Side-chain preferences of a minibinder for an Enterococcus faecium DUF2513 protein

The target is a DUF2513 domain-containing protein from Enterococcus faecium, with the sequence: MDTKEYFEIYSVIINVFEKNNPKDMSDLFSELHDTDFIQSRLNNDFPPEELSKFTLNTVDNLLSDGLIRGKKIATKSGPIYIFDGLTTEGRKFLLNTNNKSGQFVEYVRDNGIPLDPTSISKAVINFLYFVFRKKPQ

The starting design is a minibinder of 69 residues: MSEFEKLAEETREYVDLMDDEDKREFRSIAQRLGEAQFLRGTFTEEEKKEIEILKKLKKKYKKKYKELQ

Backbone model:
Amino acid sequence: MDTKEYFEIYSVIINVFEKNNPKDMSDLFSELHDTDFIQSRLNNDFPPEELSKFTLNTVDNLLSDGLIRGKKIATKSGPIYIFDGLTTEGRKFLLNTNNKSGQFVEYVRDNGIPLDPTSISKAVINFLYFVFRKKPQ
Amino acid sequence: MSEFEKLAEETREYVDLMDDEDKREFRSIAQRLGEAQFLRGTFTEEEKKEIEILKKLKKKYKKKYKELQ
């Protein structure tokens, strides 16, 4: 939806991985649904298609960057996902999202990043690397 | 916890007994229905048919599990 909301959803997703250790996408969606943040957003007409796409794109990026353990299995009906928890880097690095939403909004604006779920999900990870200087661009 | 979430969780406990085809079918269906419940909280008629497939998978592998005891 807006840039700040995407960053807050990212923070919810990574906390679910830390706290609940979901095993697959069905498990992840169930745990996300049980959070106060997601429930209040769904009740306020949050676009569920954008939330779902952002969640999937975020998971793809977390797997690709080695921040969660798991695999993506190609099928005729599309990819399916299996998870085995946050990596050590994922836990240490991405749990430091607190109080960063304002800086992320500025980062997106300053870099002209489009407000689509795919572009924003990449931007969150790039921003966090930029802030913590673990993976210079 | 919804009826679907309970069914999926119970079926997942038998995943290690499933052949590769049934395993993929379970995981694909569970992912689609999990997303549908997350987005809408209700299922289409097509999705209700997939719930019946999950019930059949659970029954099949619960029986296989008992035979291995």

The site on the target combines helical residues, among them M25, F29, H33, I38, L51 and S52, with a strand running from P79 to I82 and nearby loops. Its hydrophobic side chains are accompanied by charged ones, including K23, D24, D27 and E49. All structures and changes in binding described here come from computation, not experiment.

1. With L39->V, in the binder's second helix, predicted affinity is far higher than for the starting design. The leucine version cannot be placed reliably on the target, whereas V39 rests against target E49. The shorter side chain may fit where leucine is too long, although there are no earlier contacts to compare. This variant becomes the best design so far.

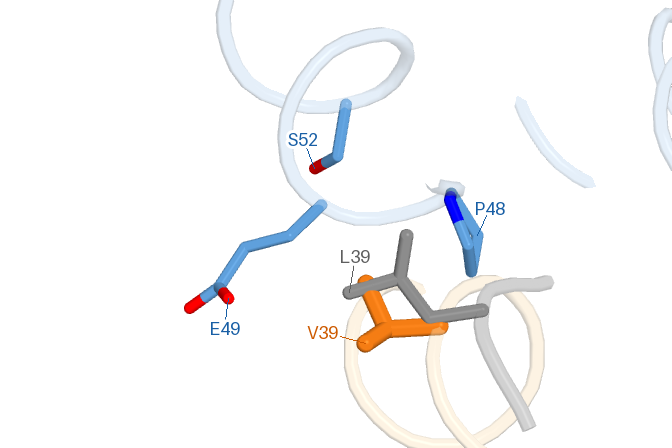
L39->V near target P48, E49 and S52, with the old side chain in gray, the new one in orange and target residues in blue. Here and below, any dashes link polar atoms that lie close in one sampled model; the text follows the consensus of the predictions, so the two can differ.

2. One helical turn away, E35->R is predicted to bind more weakly and is not kept. Binder E35 lies against target F29 and hydrogen bonds to S52. Arginine preserves these interactions, adds packing with S52 and L56, and forms a salt bridge to target E49. The contacts look favorable and do not explain the decline.

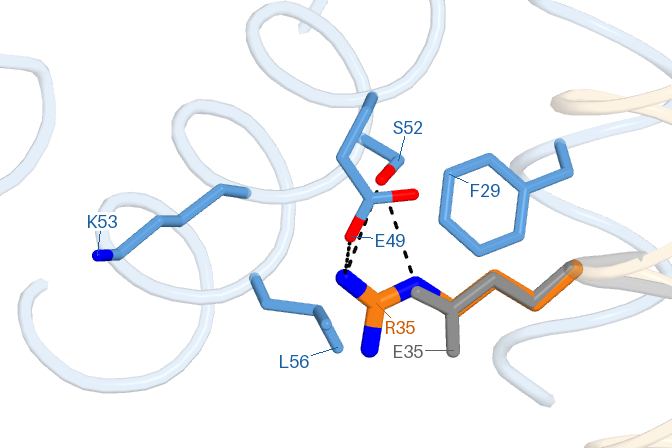
E35->R with target F29, E49, S52 and L56.

3. The second-helix mutation R32->T underperforms in silico, so arginine stays. R32 only grazes target S77, and threonine makes no lasting contact. Elsewhere, binder R12 loses its packing with target K23, as does binder F38 with target I38. The cost may be indirect, since the β-branched threonine suits a helix less well than arginine.

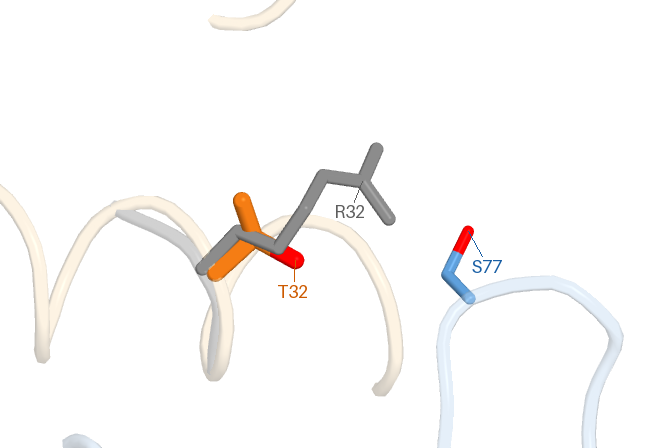
R32->T beside target S77.

4. Q31->D leaves predicted affinity about the same and is not adopted. From the second helix, Q31 packs against target M25 and I80 and hydrogen bonds to the backbone of P79 and Y81. Aspartate still touches M25 and bonds to the backbone of M25 and Y81, but brings its negative charge near target D24. Continued bonding to the backbone may be what makes this repulsion tolerable.

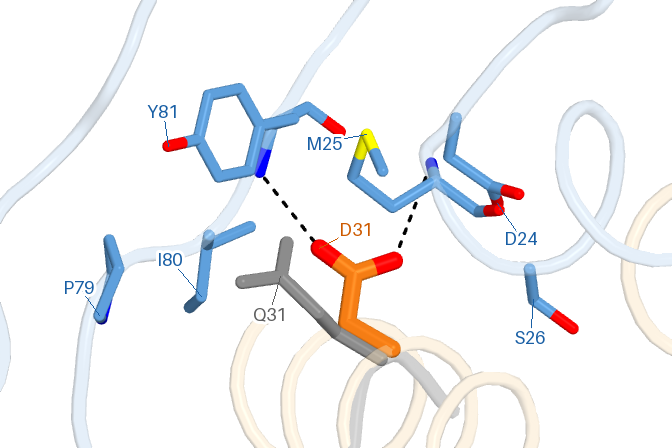
Q31->D among target D24, M25, P79, I80 and Y81.

5. F38->Y, also in the second helix, performs on a par with the best design so far in silico. F38 sits among target F29, H33, I38, L51 and S52. Tyrosine keeps most of this packing, reaches L32 and hydrogen bonds to T55. Changes elsewhere may offset those gains: binder E5, for example, loses its hydrogen bond to target S30 and approaches the like-charged D34. Phenylalanine is retained.

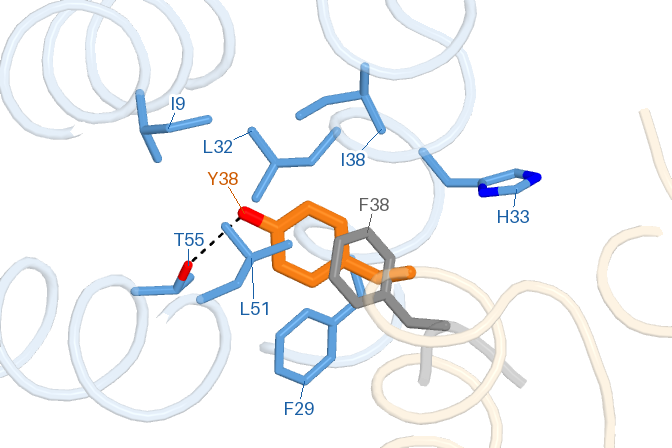
F38->Y with target F29, L32, H33, I38, L51 and T55.

6. The Q31->L variant is expected to be a far weaker binder and is set aside. No dependable model of the complex emerges. Leucine is close to glutamine in size, but its side chain cannot hydrogen bond to the target backbone at P79 and Y81. Together with the tolerance of aspartate, this suggests that the position needs a polar group.

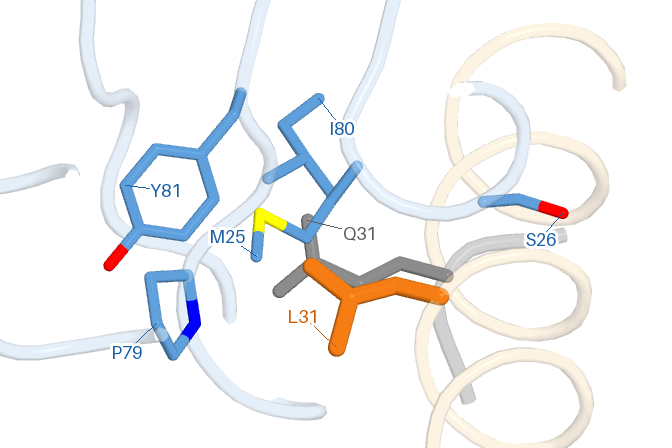
Q31->L beside target M25, P79, I80 and Y81.

7. E35->Y is predicted to destabilize the complex greatly, and glutamate remains. Where E35 engages target F29 and S52, the tyrosine variant has no well-defined binding mode. A rigid ring may be harder to accommodate here than the flexible chain of glutamate or arginine, which would fit the milder penalty in round 2.

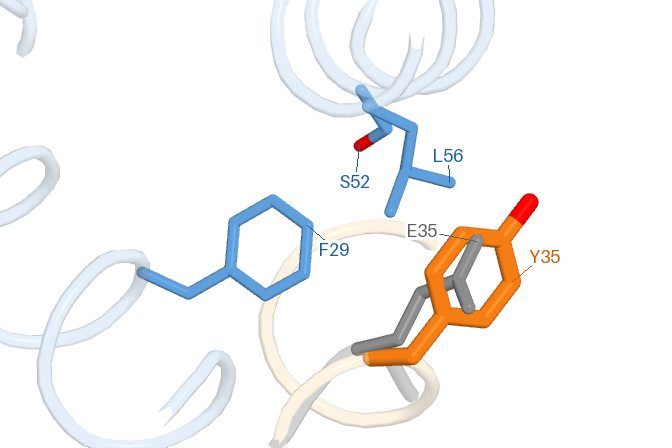
E35->Y near target F29, S52 and L56.

8. Predicted affinity is much lower with S28->W, a second-helix mutation that is dropped. Serine just brushes target I80, while tryptophan spreads across S77, G78 and I80, and binder Q31 loses its own packing with I80. The large indole probably crowds the target's loop and strand, so added contact need not mean a better fit.

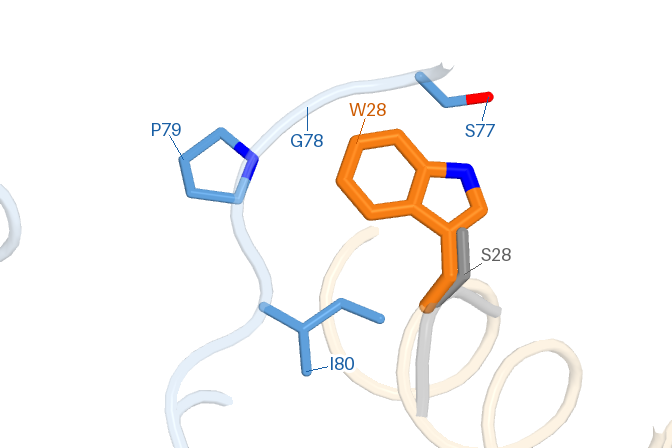
S28->W against target S77, G78, P79 and I80.

9. With R27->H in the second helix, the design is predicted to bind more tightly. Histidine packs against target I82 just as arginine does, and binder R12 gains contact with target D27. The compact ring may let the binder settle more closely, though the local contacts show no clear cause. H27 joins V39 in the best design so far.

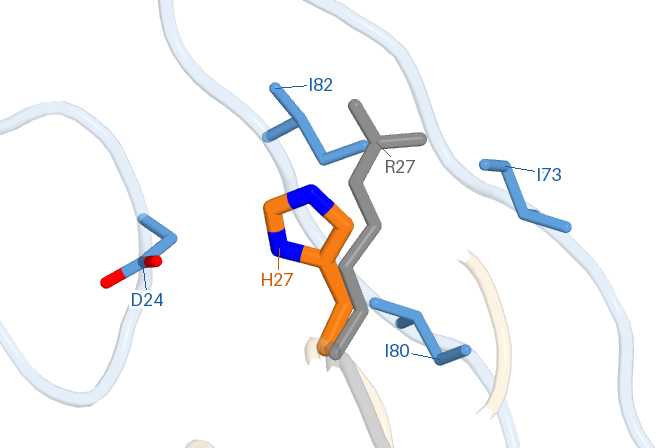
R27->H with target D24, I80 and I82.

10. F38->R underperforms by a wide margin in silico and is discarded. The variant has no reliable placement on the target. Phenylalanine occupies a largely hydrophobic pocket lined by target F29, I38 and L51, where burying a charged guanidinium group is likely to be costly.

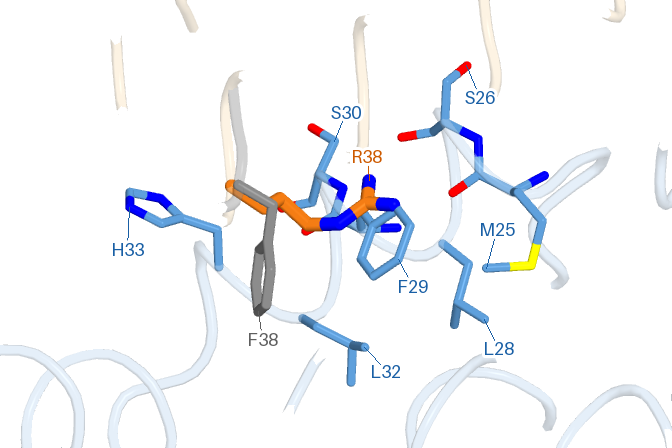
F38->R, superimposed on the earlier design's pose, near target F29, L32 and H33.

11. The double mutant F4->H/F38->I is expected to be a much weaker binder, and neither mutation is kept. In the first helix, F4 has only a glancing contact with target S26, and histidine has no persistent partner. Isoleucine at binder position 38 still reaches target F29 and H33, but not I38, L51 or S52. An underfilled pocket is a plausible cause, although this round cannot separate the two mutations.

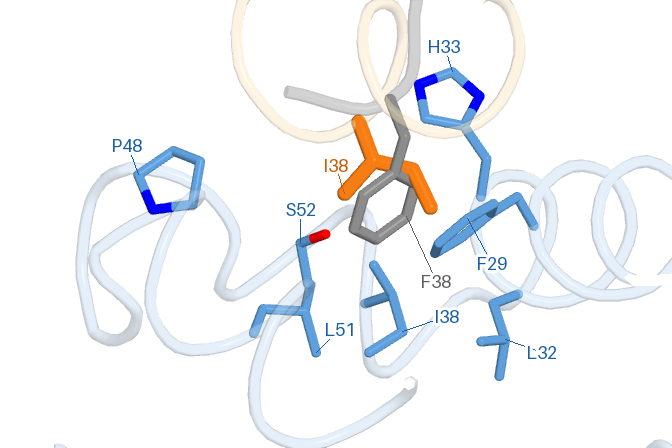
F38->I among target F29, H33, I38, L51 and S52.

12. For R12->P, in the first helix, predicted affinity is far lower, so arginine is retained. R12 lies along target K23 and D27 and forms a salt bridge with D24, whereas the proline variant finds no settled position. Proline removes the positive charge and also disrupts helical backbone hydrogen bonding, and either effect could be responsible.

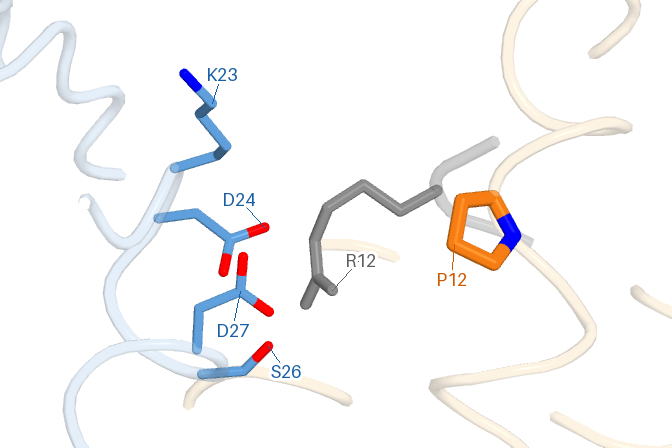
R12->P beside target K23, D24, S26 and D27.

13. Together, A30->L/F38->A are predicted to destabilize the complex severely and are not carried forward. In the second helix, A30 lightly touches target S26 and F38 fills the pocket beside target F29. After mutation the binding mode is uncertain. Alanine would leave that pocket mostly empty and leucine might crowd S26, but their shares of the loss are unknown.

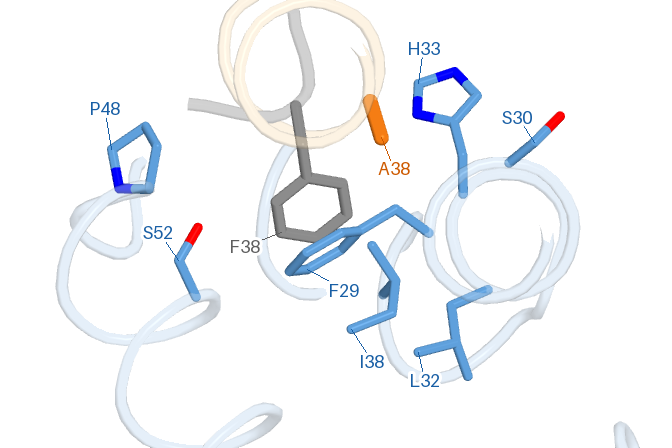
F38->A with target F29, H33, I38 and S52.

14. The G34->I variant is predicted to bind more weakly, and glycine stays. This second-helix glycine skims target S26 and F29. Isoleucine packs against them, while binder E35 loses its contact with F29. Although binder H27 gains a hydrogen bond to target D24, the result suggests that the absence of a side chain helps the helix sit well.

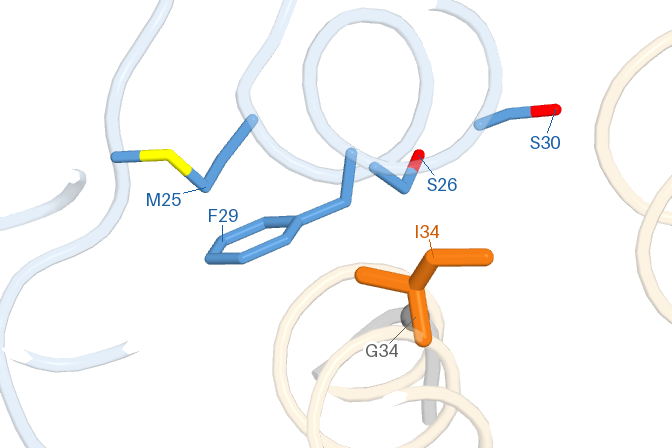
G34->I facing target S26 and F29.

15. E35->H/F38->A strongly underperforms in silico and is rejected. The variant cannot be positioned with confidence. It lacks both the carboxylate that hydrogen bonds to target S52 and the phenyl ring that lies among target F29, H33 and L51. The outcome agrees with other rounds at these positions without isolating either mutation.

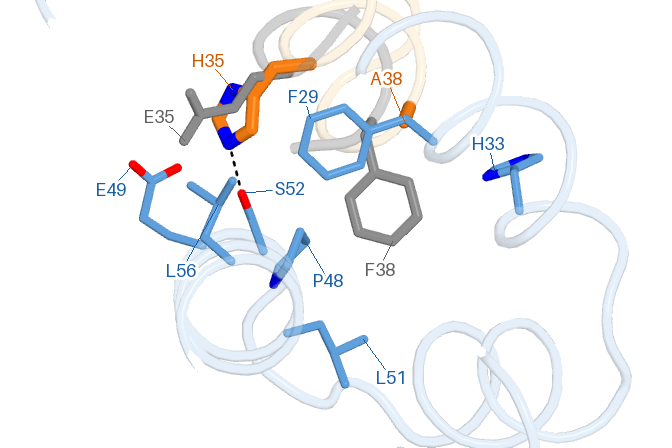
E35->H/F38->A near target F29, H33, L51 and S52.

16. E5->D/R24->V outperforms the best design so far in silico, and both mutations are carried forward. In the first helix, aspartate keeps the hydrogen bond that E5 makes to target S30 but gives up the packing there. In the second, R24 has marginal contact with target I80, and valine with T75 and I80. Binder H27 now packs against target D24 and hydrogen bonds to it. This may help, but the same contacts appear in round 14 without a net benefit, and neither mutation can be credited alone.

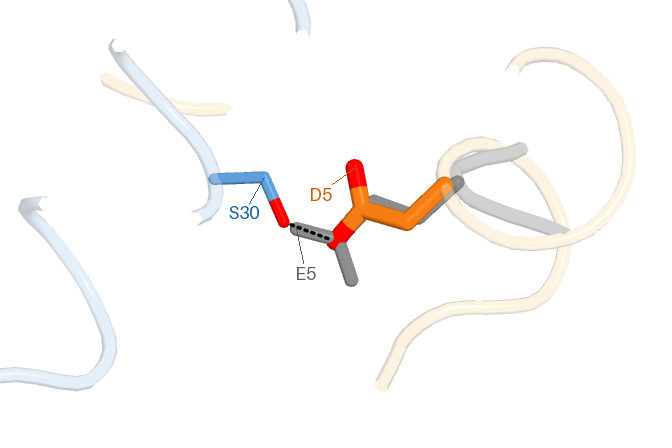
E5->D beside target S30.

17. Predicted affinity is essentially unchanged by R40->K, which is not taken up. Neither side chain makes sustained contact with the target from this second-helix position. Both are positively charged and favor helices, which probably explains why the exchange matters so little.

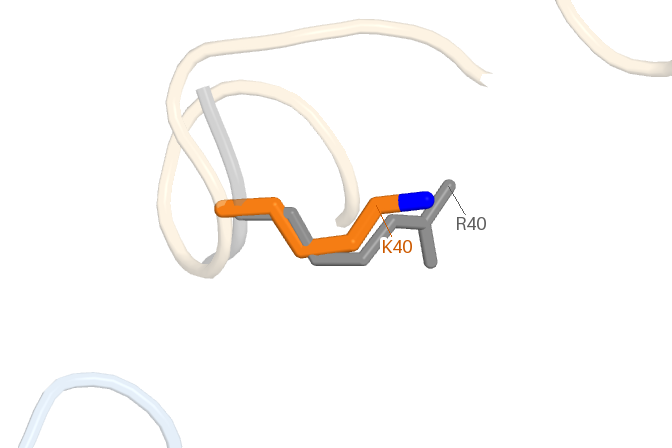
R40->K, with no target residue near enough to be drawn.

18. F38->M is expected to bind about as tightly as the best design so far, which keeps its phenylalanine. In that design F38 contacts target F29, H33, L51 and S52, whereas methionine contacts F29, L32, I38 and T55. Smaller shifts occur elsewhere, with binder H27 losing its bond to target D24 and gaining contact with I80. A long, flexible hydrophobic chain seems able to fill the pocket in a different way.

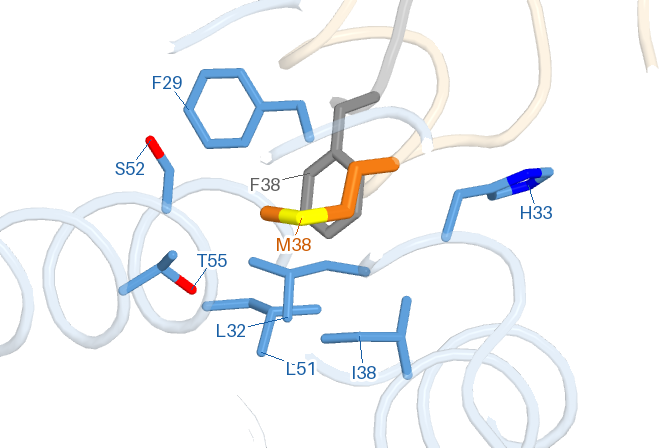
F38->M among target F29, L32, H33, I38 and T55.

The best design overall comes from round 16 and carries E5->D/R24->V/R27->H/L39->V. It is predicted to bind far more tightly than the starting design, with a confidently modelled interface. Its sequence is: MSEFDKLAEETREYVDLMDDEDKVEFHSIAQRLGEAQFVRGTFTEEEKKEIEILKKLKKKYKKKYKELQ

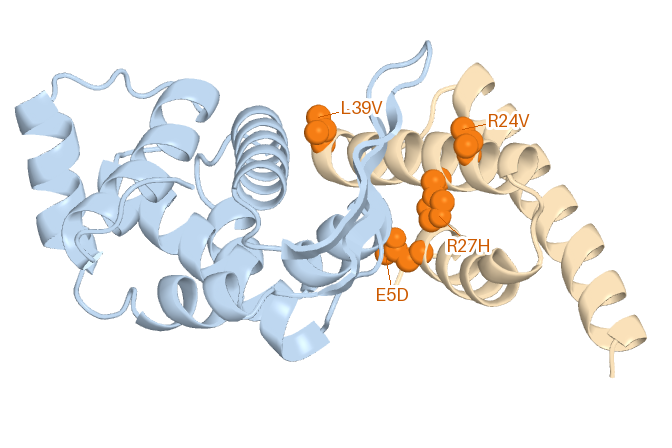
The whole final complex, with the target in pale blue, the binder in pale orange and side chains that differ from the start as orange spheres.

Against this target, the predictions favor a binder whose second helix carries most of the interface. Position 38 needs a large, mostly hydrophobic side chain for the pocket around target F29, with phenylalanine, tyrosine and methionine faring alike. Position 31 needs a polar group able to bond to the target backbone near Y81. Glutamate is preferred at 35 beside target S52, valine at 39 beside target E49, and histidine at 27 between target D24 and I82. From the first helix, R12 pairs with target D24, and D5, favored jointly with binder V24, hydrogen bonds to target S30.

The predictions argue against arginine at binder position 38 and, on the evidence of double mutants only, alanine or isoleucine there. They also disfavor leucine at 31 or 39, arginine or tyrosine at 35, and added bulk at 28 or 34. Proline at 12 and threonine at 32, both poorer helix formers than the arginines they replace, are likewise predicted to weaken binding.